# Reading a Two-Helix Interface, One Mutation at a Time

The target is the dinitrogenase iron-molybdenum cofactor biosynthesis protein from Bacteroidales, and the sequence used here may be only one of its domains. The binder is a 91-residue minibinder. Every structure and every change in binding described below was computed from models, and none has been tested in the laboratory.

Target sequence: MKVAITSSGKELTSLPDKRFGRCNYFVIYDTENDSVEVVDNPNRDHNEGAGPAAVQLIASKGAGKIITGHLGDKAATVAKRLGMEMTPLDDNQRSVEEVIQMIRQNN

Starting design: HHNEEEAEELAEILELFLHELEEGKFDLEDLEIAMETLLILFEEYGEPEEEREELKKIMERFKNAKNDEEKKEVKEDFIKFLKRVRDKLRQ

A model of the two together, with the target as the first chain:
């Protein structure tokens, strides 16, 4: 399964981004082959519609799960109806690579 | 006034999708997900039944397209449809 993690930077040592629709990057982690894809978020500069557009973007990458901070109502509805799981960010301020390590350990 | 705010929100979403479509950044498989996403949003924003049904017909044509050329023709009609809906929302 592919998991989308919102990231503040391109590096896996970056902290996750608290924003969903206007996050800087999406990190797509594939739990089946332990691979990572870093995706620029083209919507980061848009005031409206960024959330639902971001759901469409990560769904097109094959993500079945989202790990993020705030997720607006319309974006959450779209994600749910597309069959995606949504998990809030951990309060521990773990880096993206640490989040990935936690996913890896729980698989 | 509530409807005006929601209409502008949806229009902005359509603008984002139109930008991506016209820049050629969607492959044909991405287009199916985009159509599904927009149908969900049309329902959430309470778009009229006739527009939702038109989108469903476009989605059906895409599903039934026999080759990439037919899919590209549906893409062009989808773009025209989205532009019409966007313009109506901003009137």
């Amino acid at each position: 399964m592919k998991v989308a993690i919102t990231s503040s930077g391109k590096e896996l040592t970056s902290l996750p981004d608290k924003r969903f629709g206007r996050c800087n990057y999406f990190v797509i982690y594939d739990t089946e082959n332990d691979s990572v894809e870093v995706v620029d978020n083209p919507n980061r500069d848009h005031n409206e519609g960024a959330g639902p557009a971001a759901v469409q973007l990560i769904a097109s990458k094959g993500a079945g799960k989202i790990i993020t901070g705030h997720l607006g109502d319309k974006a959450a509805t779209v994600a749910k109806r597309l069959g995606m799981e949504m998990t809030p960010l951990d309060d521990n301020q773990r880096s993206v690579e640490e989040v990935i390590q936690m996913i890896r350990q729980n698989n | 006034h509530h409807n005006e705010e929601e209409a502008e929100e949806l229009a902005e979403i359509l603008e984002l999708f139109l930008h991506e479509l016209e820049e050629g950044k969607f492959d044909l498989e991405d287009l199916e997900i985009a159509m599904e996403t927009l149908l969900i949003l049309f329902e959430e924003y309470g778009e009229p039944e006739e527009e939702r049904e038109e989108l469903k017909k476009i989605m059906e044509r895409f599903k039934n397209a026999k080759n990439d050329e037919e899919k590209k023709e549906v893409k062009e009609d989808f773009i025209k449809f989205l532009k019409r809906v966007r313009d109506k929302l901003r009137q």

In the modelled complex, two binder helices and the loop between them lay against the target. On the first helix, the binder's I13 and L16 sat over the target's G49, with L16 also reaching H46, while F17 pressed against A53 and Q56. Close by, the binder's E12 touched the target's E48, and E9 brought a second negative charge near it. F26, in the loop, met Q56.

The second helix ran on from there. Its I33 covered the target's Q56, A59 and S60, its L41 touched P52 and V78, and its I40 lay against V78, R81 and L82. At the far end, the binder's E43 formed a salt bridge with the target's R81, and E44 and Y45 lay near K74. This design was the first baseline.

## Helix 2 above Q56 and S60

Trial 1 was T37V, on the binder's second helix. T37 touched the target's Q56, with the nonpolar V78 nearby. Binding to the target under T37V was predicted to be improved, and the mutation joined the baseline. V37 kept the contact with Q56 and added one with V78. A likely reason is that valine, which lacks threonine's hydroxyl, suits a nonpolar neighbor better.

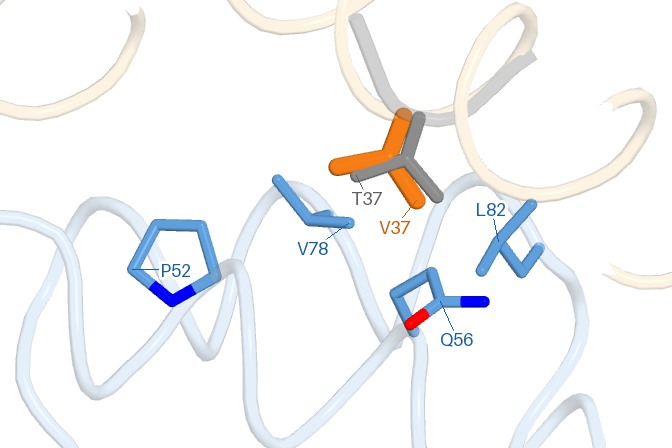
T37V in close-up, with the old side chain gray, the new one orange, and the target's P52, Q56, V78 and L82 blue. In every panel, a dashed line is a polar contact in that particular model; some don't hold up in repeat predictions, and the text doesn't count them.

Trial 2 paired D30E with E32D, also on helix 2. The binder's D30 touched the target's S60, while E32 had no steady contact with the target. According to the prediction, the pair made the binder no better or worse at holding the target, so the baseline stayed as it was. E30 still touched S60, and D32 remained without a steady contact. Both mutations changed side-chain length but kept the negative charge, which may be why so little shifted.

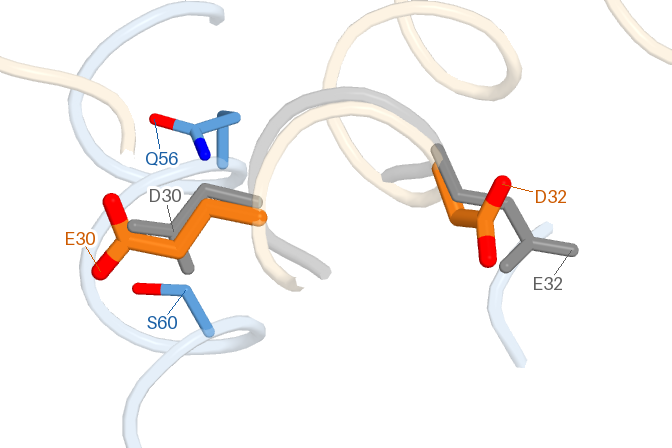
D30E and E32D, shown with the target's Q56 and S60.

## Helix 1 along E48, H46 and A53

Trial 3 combined E12D and F17M on the first helix. The binder's E12 touched the target's E48, and F17 lay against A53 and Q56. With both mutations, predicted binding deteriorated greatly versus the baseline, and neither was kept. D12 still met E48, but M17 had only a slight contact with Q56. The loss of the aromatic ring at position 17 is a plausible cause, though this trial alone could not separate the two mutations.

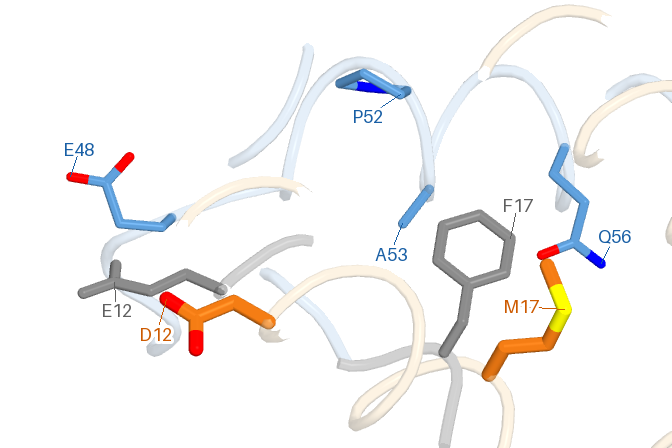
F17M and E12D, shown with the target's E48, P52, A53 and Q56.

Trial 4 joined L16S on helix 1 with E44Q on helix 2. In the baseline, the binder's L16 touched the target's N43, H46, G49 and A53, while E44 touched T77 and formed a salt bridge with R81. L16S and E44Q together were predicted to make binding much weaker, and the baseline did not change. The model gave no reliable placement for this variant, so its contacts could not be read. Serine gives up most of leucine's nonpolar surface and glutamine gives up the charge; either could have contributed.

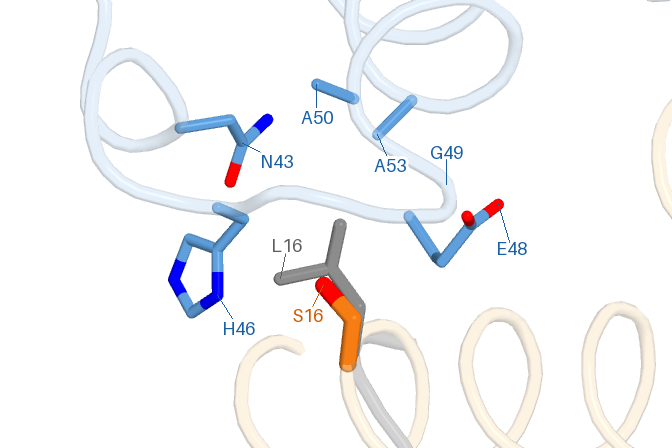
L16S, with the variant laid onto the earlier design's pose, beside the target's N43, H46, E48, G49, A50 and A53.

Trial 5 returned to the same two positions with L16V and E44D. The old residues were again L16, over the target's N43, H46, G49 and A53, and E44, near T77 and R81. Binding to the target under L16V and E44D was predicted to be improved, and both entered the baseline. V16 touched only H46, but the binder's I13 and F17 each gained a contact with the target's P52. D44 kept its contact with T77 and formed a salt bridge with K74 instead of R81. Unlike the previous pair, this one preserved a nonpolar side chain at 16 and a negative charge at 44, which may explain the difference. The credit belongs to the pair, since neither mutation was tried alone.

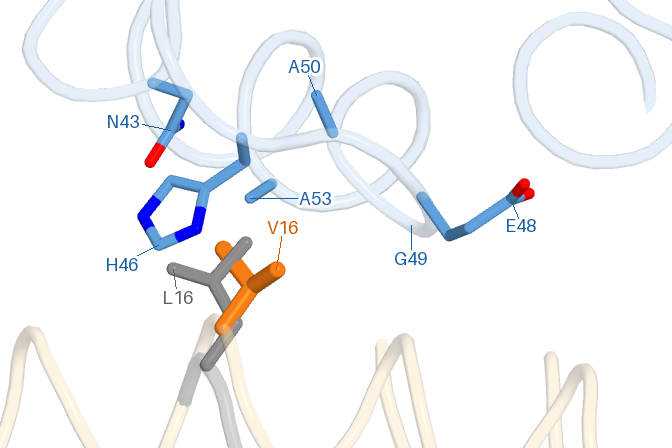
L16V, shown with the target's N43, H46, E48, G49, A50 and A53.

Trial 6 tested V16N with V37H, one mutation on each helix. The binder's V16 touched the target's H46, and V37 touched Q56 and V78. According to the prediction, the pair made the binder far worse at holding the target, and the baseline stood. Again the model offered no dependable placement to examine. Both mutations replaced a nonpolar side chain with a more polar one, a reasonable suspect, but their effects could not be told apart.

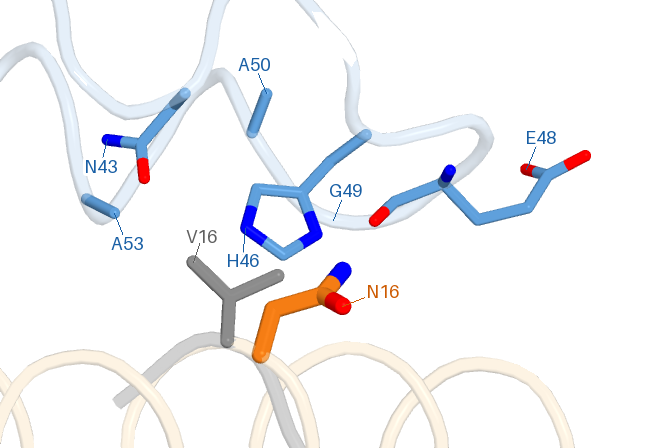
V16N, with the variant laid onto the earlier design's pose, beside the target's N43, H46, E48, G49, A50 and A53.

## The loop between the helices, near N43 and Q56

Trial 7 paired E20N, near the end of helix 1, with F26P in the loop. The binder's E20 made a hydrogen bond to the target's N43, and F26 touched Q56. With E20N and F26P, predicted binding improved over the baseline, and both were carried forward. N20 kept the hydrogen bond to N43, and P26 kept the contact with Q56. Elsewhere, V37 gained a contact with the target's P52, while a hydrogen bond from the backbone of the binder's D30 to Q56 was lost. These small changes do not clearly explain the gain, nor do they show which mutation mattered.

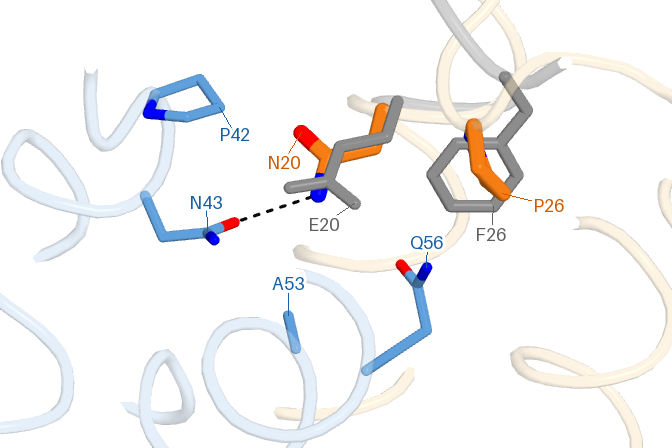
E20N and F26P, shown with the target's P42, N43, A53 and Q56.

## Helix 2 against V78, R81 and K74

Trial 8 set I40W beside D44E on the second helix. The binder's I40 touched the target's V78, R81 and L82; D44 touched T77 and formed a salt bridge with K74. Together, I40W and D44E were predicted to make binding much weaker, so neither was adopted. W40 kept R81 and L82 but lost V78. E44 kept the salt bridge with K74 but lost T77, and V37 lost its contact with P52. Tryptophan's much larger side chain may have fitted poorly here, although D44E was not tested separately.

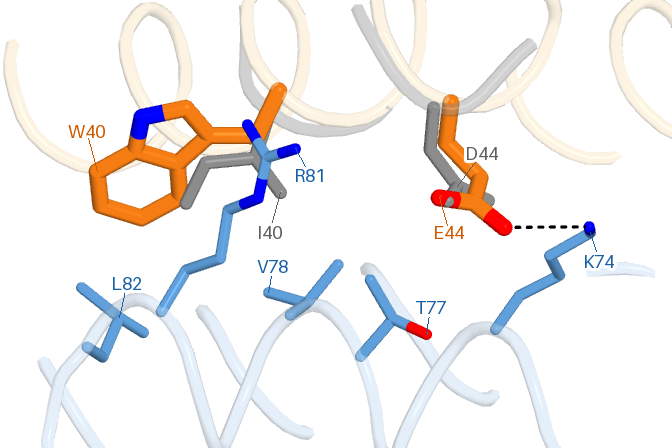
I40W and D44E, shown with the target's K74, T77, V78, R81 and L82.

Trial 9 was L41Y alone. The binder's L41 lay against the target's P52 and V78. Binding to the target under L41Y was predicted to be severely impaired, and the baseline remained. Y41 kept both contacts, added one with K74, and made a hydrogen bond to that residue's backbone. Yet I13 lost G49, V37 lost P52, and D44 lost T77. The larger tyrosine may have disturbed its neighbors, at a cost the new hydrogen bond did not repay.

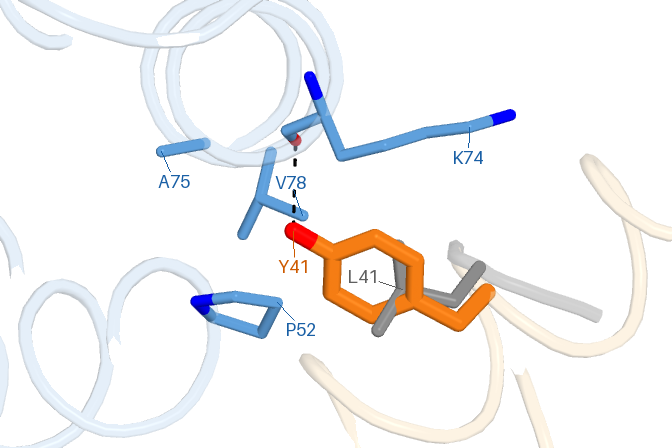
L41Y, shown with the target's P52, K74, A75 and V78.

## Around P52, E48 and S60

Trial 10 was F17Y, on helix 1. By now the binder's F17 touched the target's P52, A53 and Q56. According to the prediction, F17Y made the binder worse at holding the target, and F17 was retained. Y17 touched only A53. Tyrosine keeps the aromatic ring but adds a polar hydroxyl, which may be unwelcome in this largely nonpolar spot.

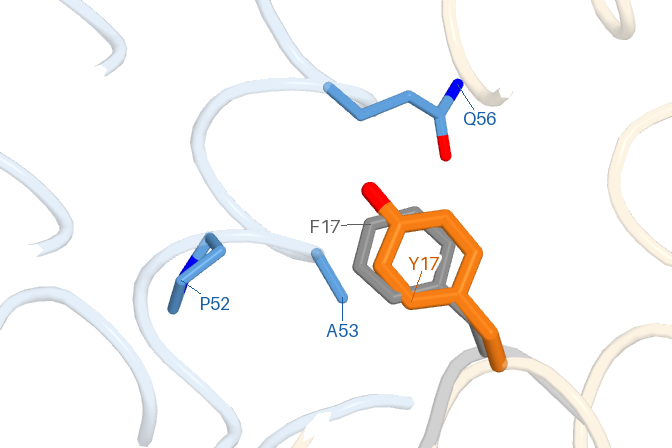
F17Y, shown with the target's P52, A53 and Q56.

Trial 11 was E43D, on helix 2, where the binder's E43 formed a salt bridge with the target's R81. With E43D, predicted binding held steady versus the baseline, which was left unchanged. D43 formed the same salt bridge. The shorter side chain still carried the negative charge that pairs with arginine.

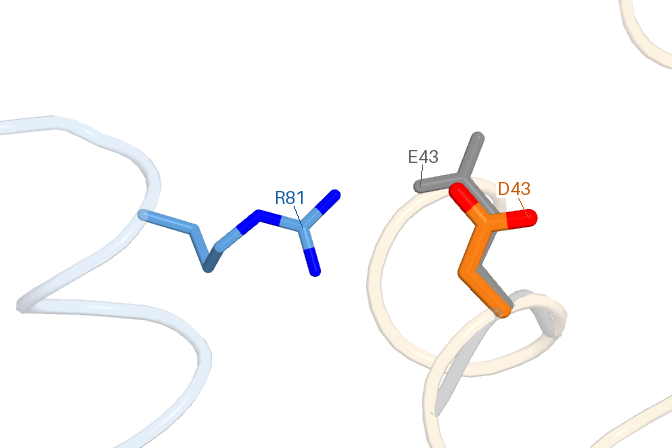
E43D, shown with the target's R81.

Trial 12 paired E12S on helix 1 with Y45F on helix 2. The binder's E12 touched the target's E48, and Y45 touched K74. E12S and Y45F were predicted to make binding no different, and the baseline stayed put. S12 still met E48, F45 still met K74, and the binder's E9 gained a contact with K74. Since the original contacts persisted, neither E12's charge nor Y45's hydroxyl appeared essential, unless the two effects cancelled.

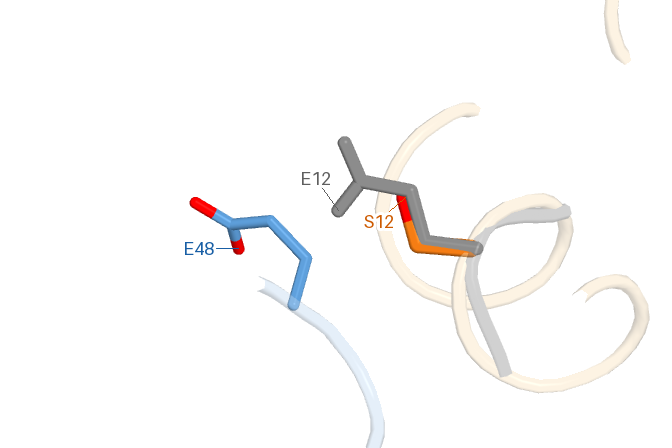
E12S, shown with the target's E48.

Trial 13 was D30R, on helix 2, where the binder's D30 touched the target's S60. Binding to the target under D30R was predicted to be impaired, and D30 stayed. R30 still touched S60, and its side chain added a hydrogen bond to that residue's backbone. The local contacts therefore do not explain the loss. The reversal of charge is one possibility, since D30E, tried earlier alongside E32D, had kept the charge and changed little.

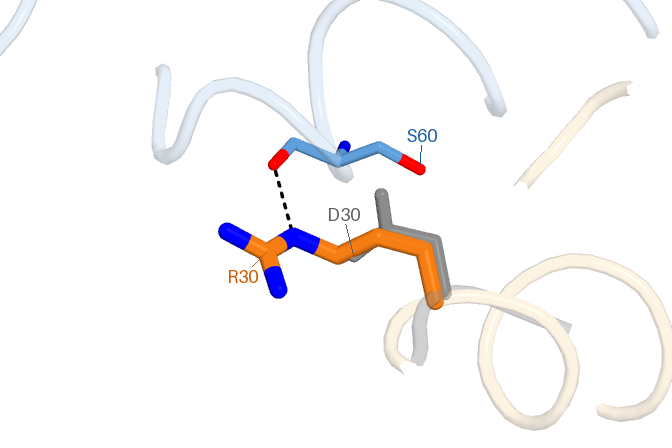
D30R, shown with the target's S60.

Trial 14 was I33M. The binder's I33 touched the target's Q56, A59 and S60. According to the prediction, I33M made the binder no better or worse at holding the target, so isoleucine was kept. M33 held on to Q56 and A59 and exchanged S60 for L82, while K25 gained a contact with the target's P42. Methionine is also nonpolar, which probably accounts for the similar result.

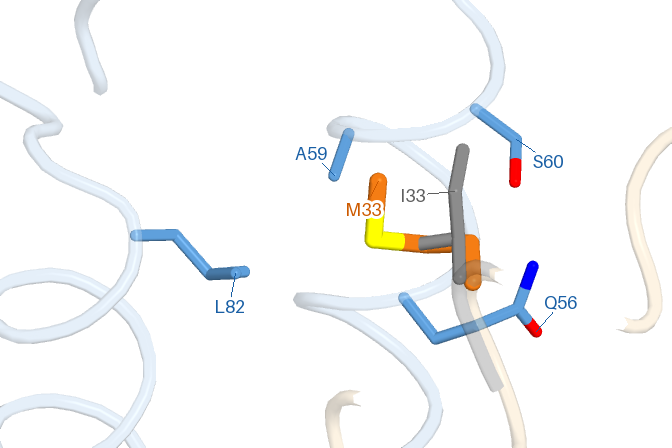
I33M, shown with the target's Q56, A59, S60 and L82.

## Positions 40, 17 and 33

Trial 15 combined I40S with D44T. The binder's I40 touched the target's V78, R81 and L82, while D44 touched T77 and paired with K74. With I40S and D44T, predicted binding deteriorated greatly versus the baseline, and both were dropped. S40 made hydrogen bonds to R81 through its side chain and its backbone, and T44 touched K74 and hydrogen-bonded to R81. The contacts with V78 and L82 were gone, as was the salt bridge with K74, and H19 lost the target's H46. Lost nonpolar contact and lost charge are both plausible causes.

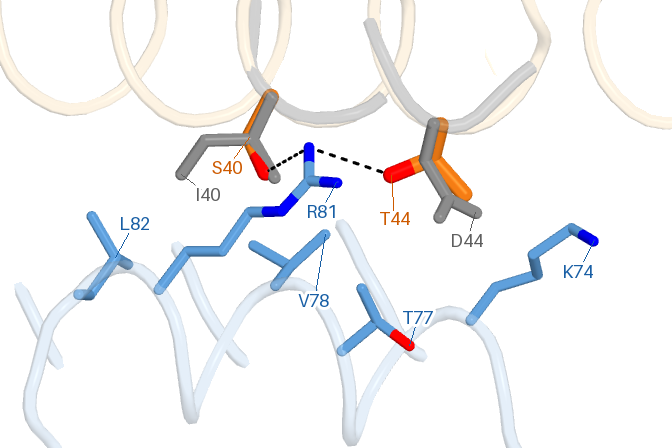
I40S and D44T, shown with the target's K74, T77, V78, R81 and L82.

Trial 16 was F17I alone, replacing the side chain that touched the target's P52, A53 and Q56. F17I was predicted to make binding much weaker, and F17 remained. I17 made only faint contact with A53 and Q56. V16 gained A53, but H19 lost H46, and both P26 and I33 lost Q56. Isoleucine is nonpolar but smaller and without a ring, so it probably filled the site less well.

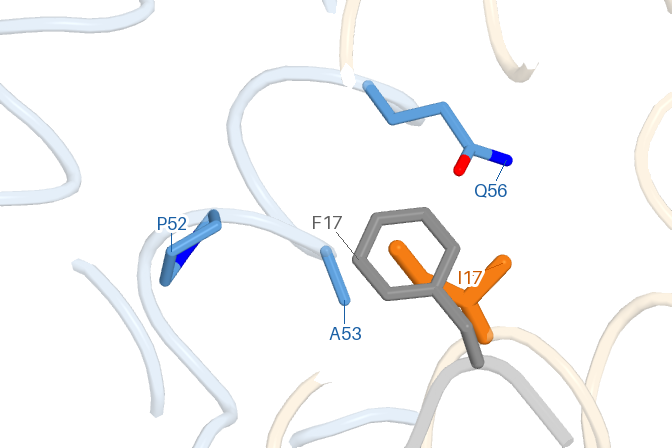
F17I, shown with the target's P52, A53 and Q56.

Trial 17 joined F17I with I33H. The binder's F17 touched the target's P52, A53 and Q56, and I33 touched Q56, A59 and S60. Binding to the target under F17I and I33H was predicted to be severely impaired, and the baseline stood. I17 reached A53 and Q56 but not P52, and H33 kept only S60. V16 gained A53, and N20 and K25 gained P42, while P26 and A34 lost Q56 and V37 lost P52. F17I had already been costly alone, so the contribution of I33H remains unclear.

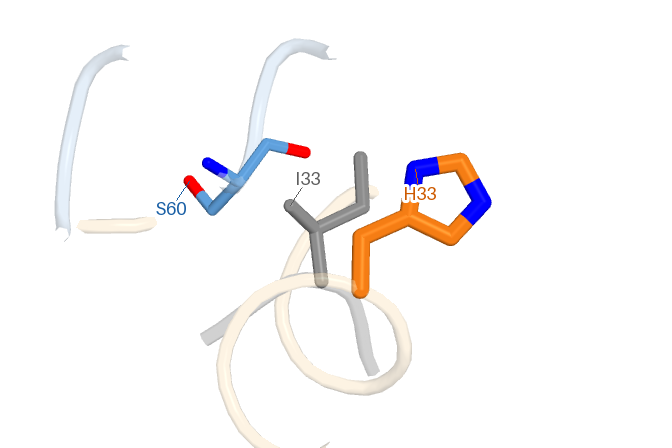
I33H, with the old binder laid onto the new pose, beside the target's S60.

The best design overall was therefore the baseline set in trial 7, carrying T37V, L16V, E44D, E20N and F26P. It was predicted to bind far better than the starting design.

Final design: HHNEEEAEELAEILEVFLHNLEEGKPDLEDLEIAMEVLLILFEDYGEPEEEREELKKIMERFKNAKNDEEKKEVKEDFIKFLKRVRDKLRQ

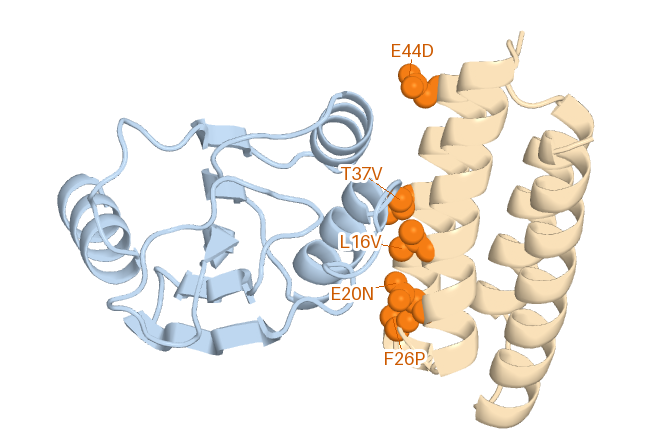
The whole final complex, with the target pale blue, the binder pale orange, and the side chains that differ from the start shown as orange spheres.

## What this target wants from a binder

The predictions favor a nonpolar center flanked by negative charge. Phenylalanine at binder position 17 is the clearest requirement: tyrosine and isoleucine each lowered predicted binding on their own, and methionine did so alongside E12D. It serves the target's P52, A53 and Q56.

Around it, the predictions favor valine at 37, near P52, Q56 and V78, and leucine at 41, where tyrosine was costly. Isoleucine at 40 suits V78, R81 and L82; tryptophan and serine both fared badly there, though always with a change at 44. Position 33 accepted isoleucine or methionine. Position 16, near H46 and G49, appears to want a modest nonpolar side chain, since valine came with a gain and serine and asparagine with large losses, all in pairs.

Negative charge suits the end near K74 and R81. Glutamate and aspartate served equally at 43, and aspartate at 44 belonged to an improving pair. Position 30 is better left acidic than made arginine. Asparagine at 20 and proline at 26 were favorable together, with their separate shares unknown. Positions 12 and 45 looked more tolerant, as serine and phenylalanine there, tried together, changed little.

What to avoid is polarity or excess bulk in the nonpolar center, even when it brings a new hydrogen bond. L41Y gained one and was still predicted to bind far less well.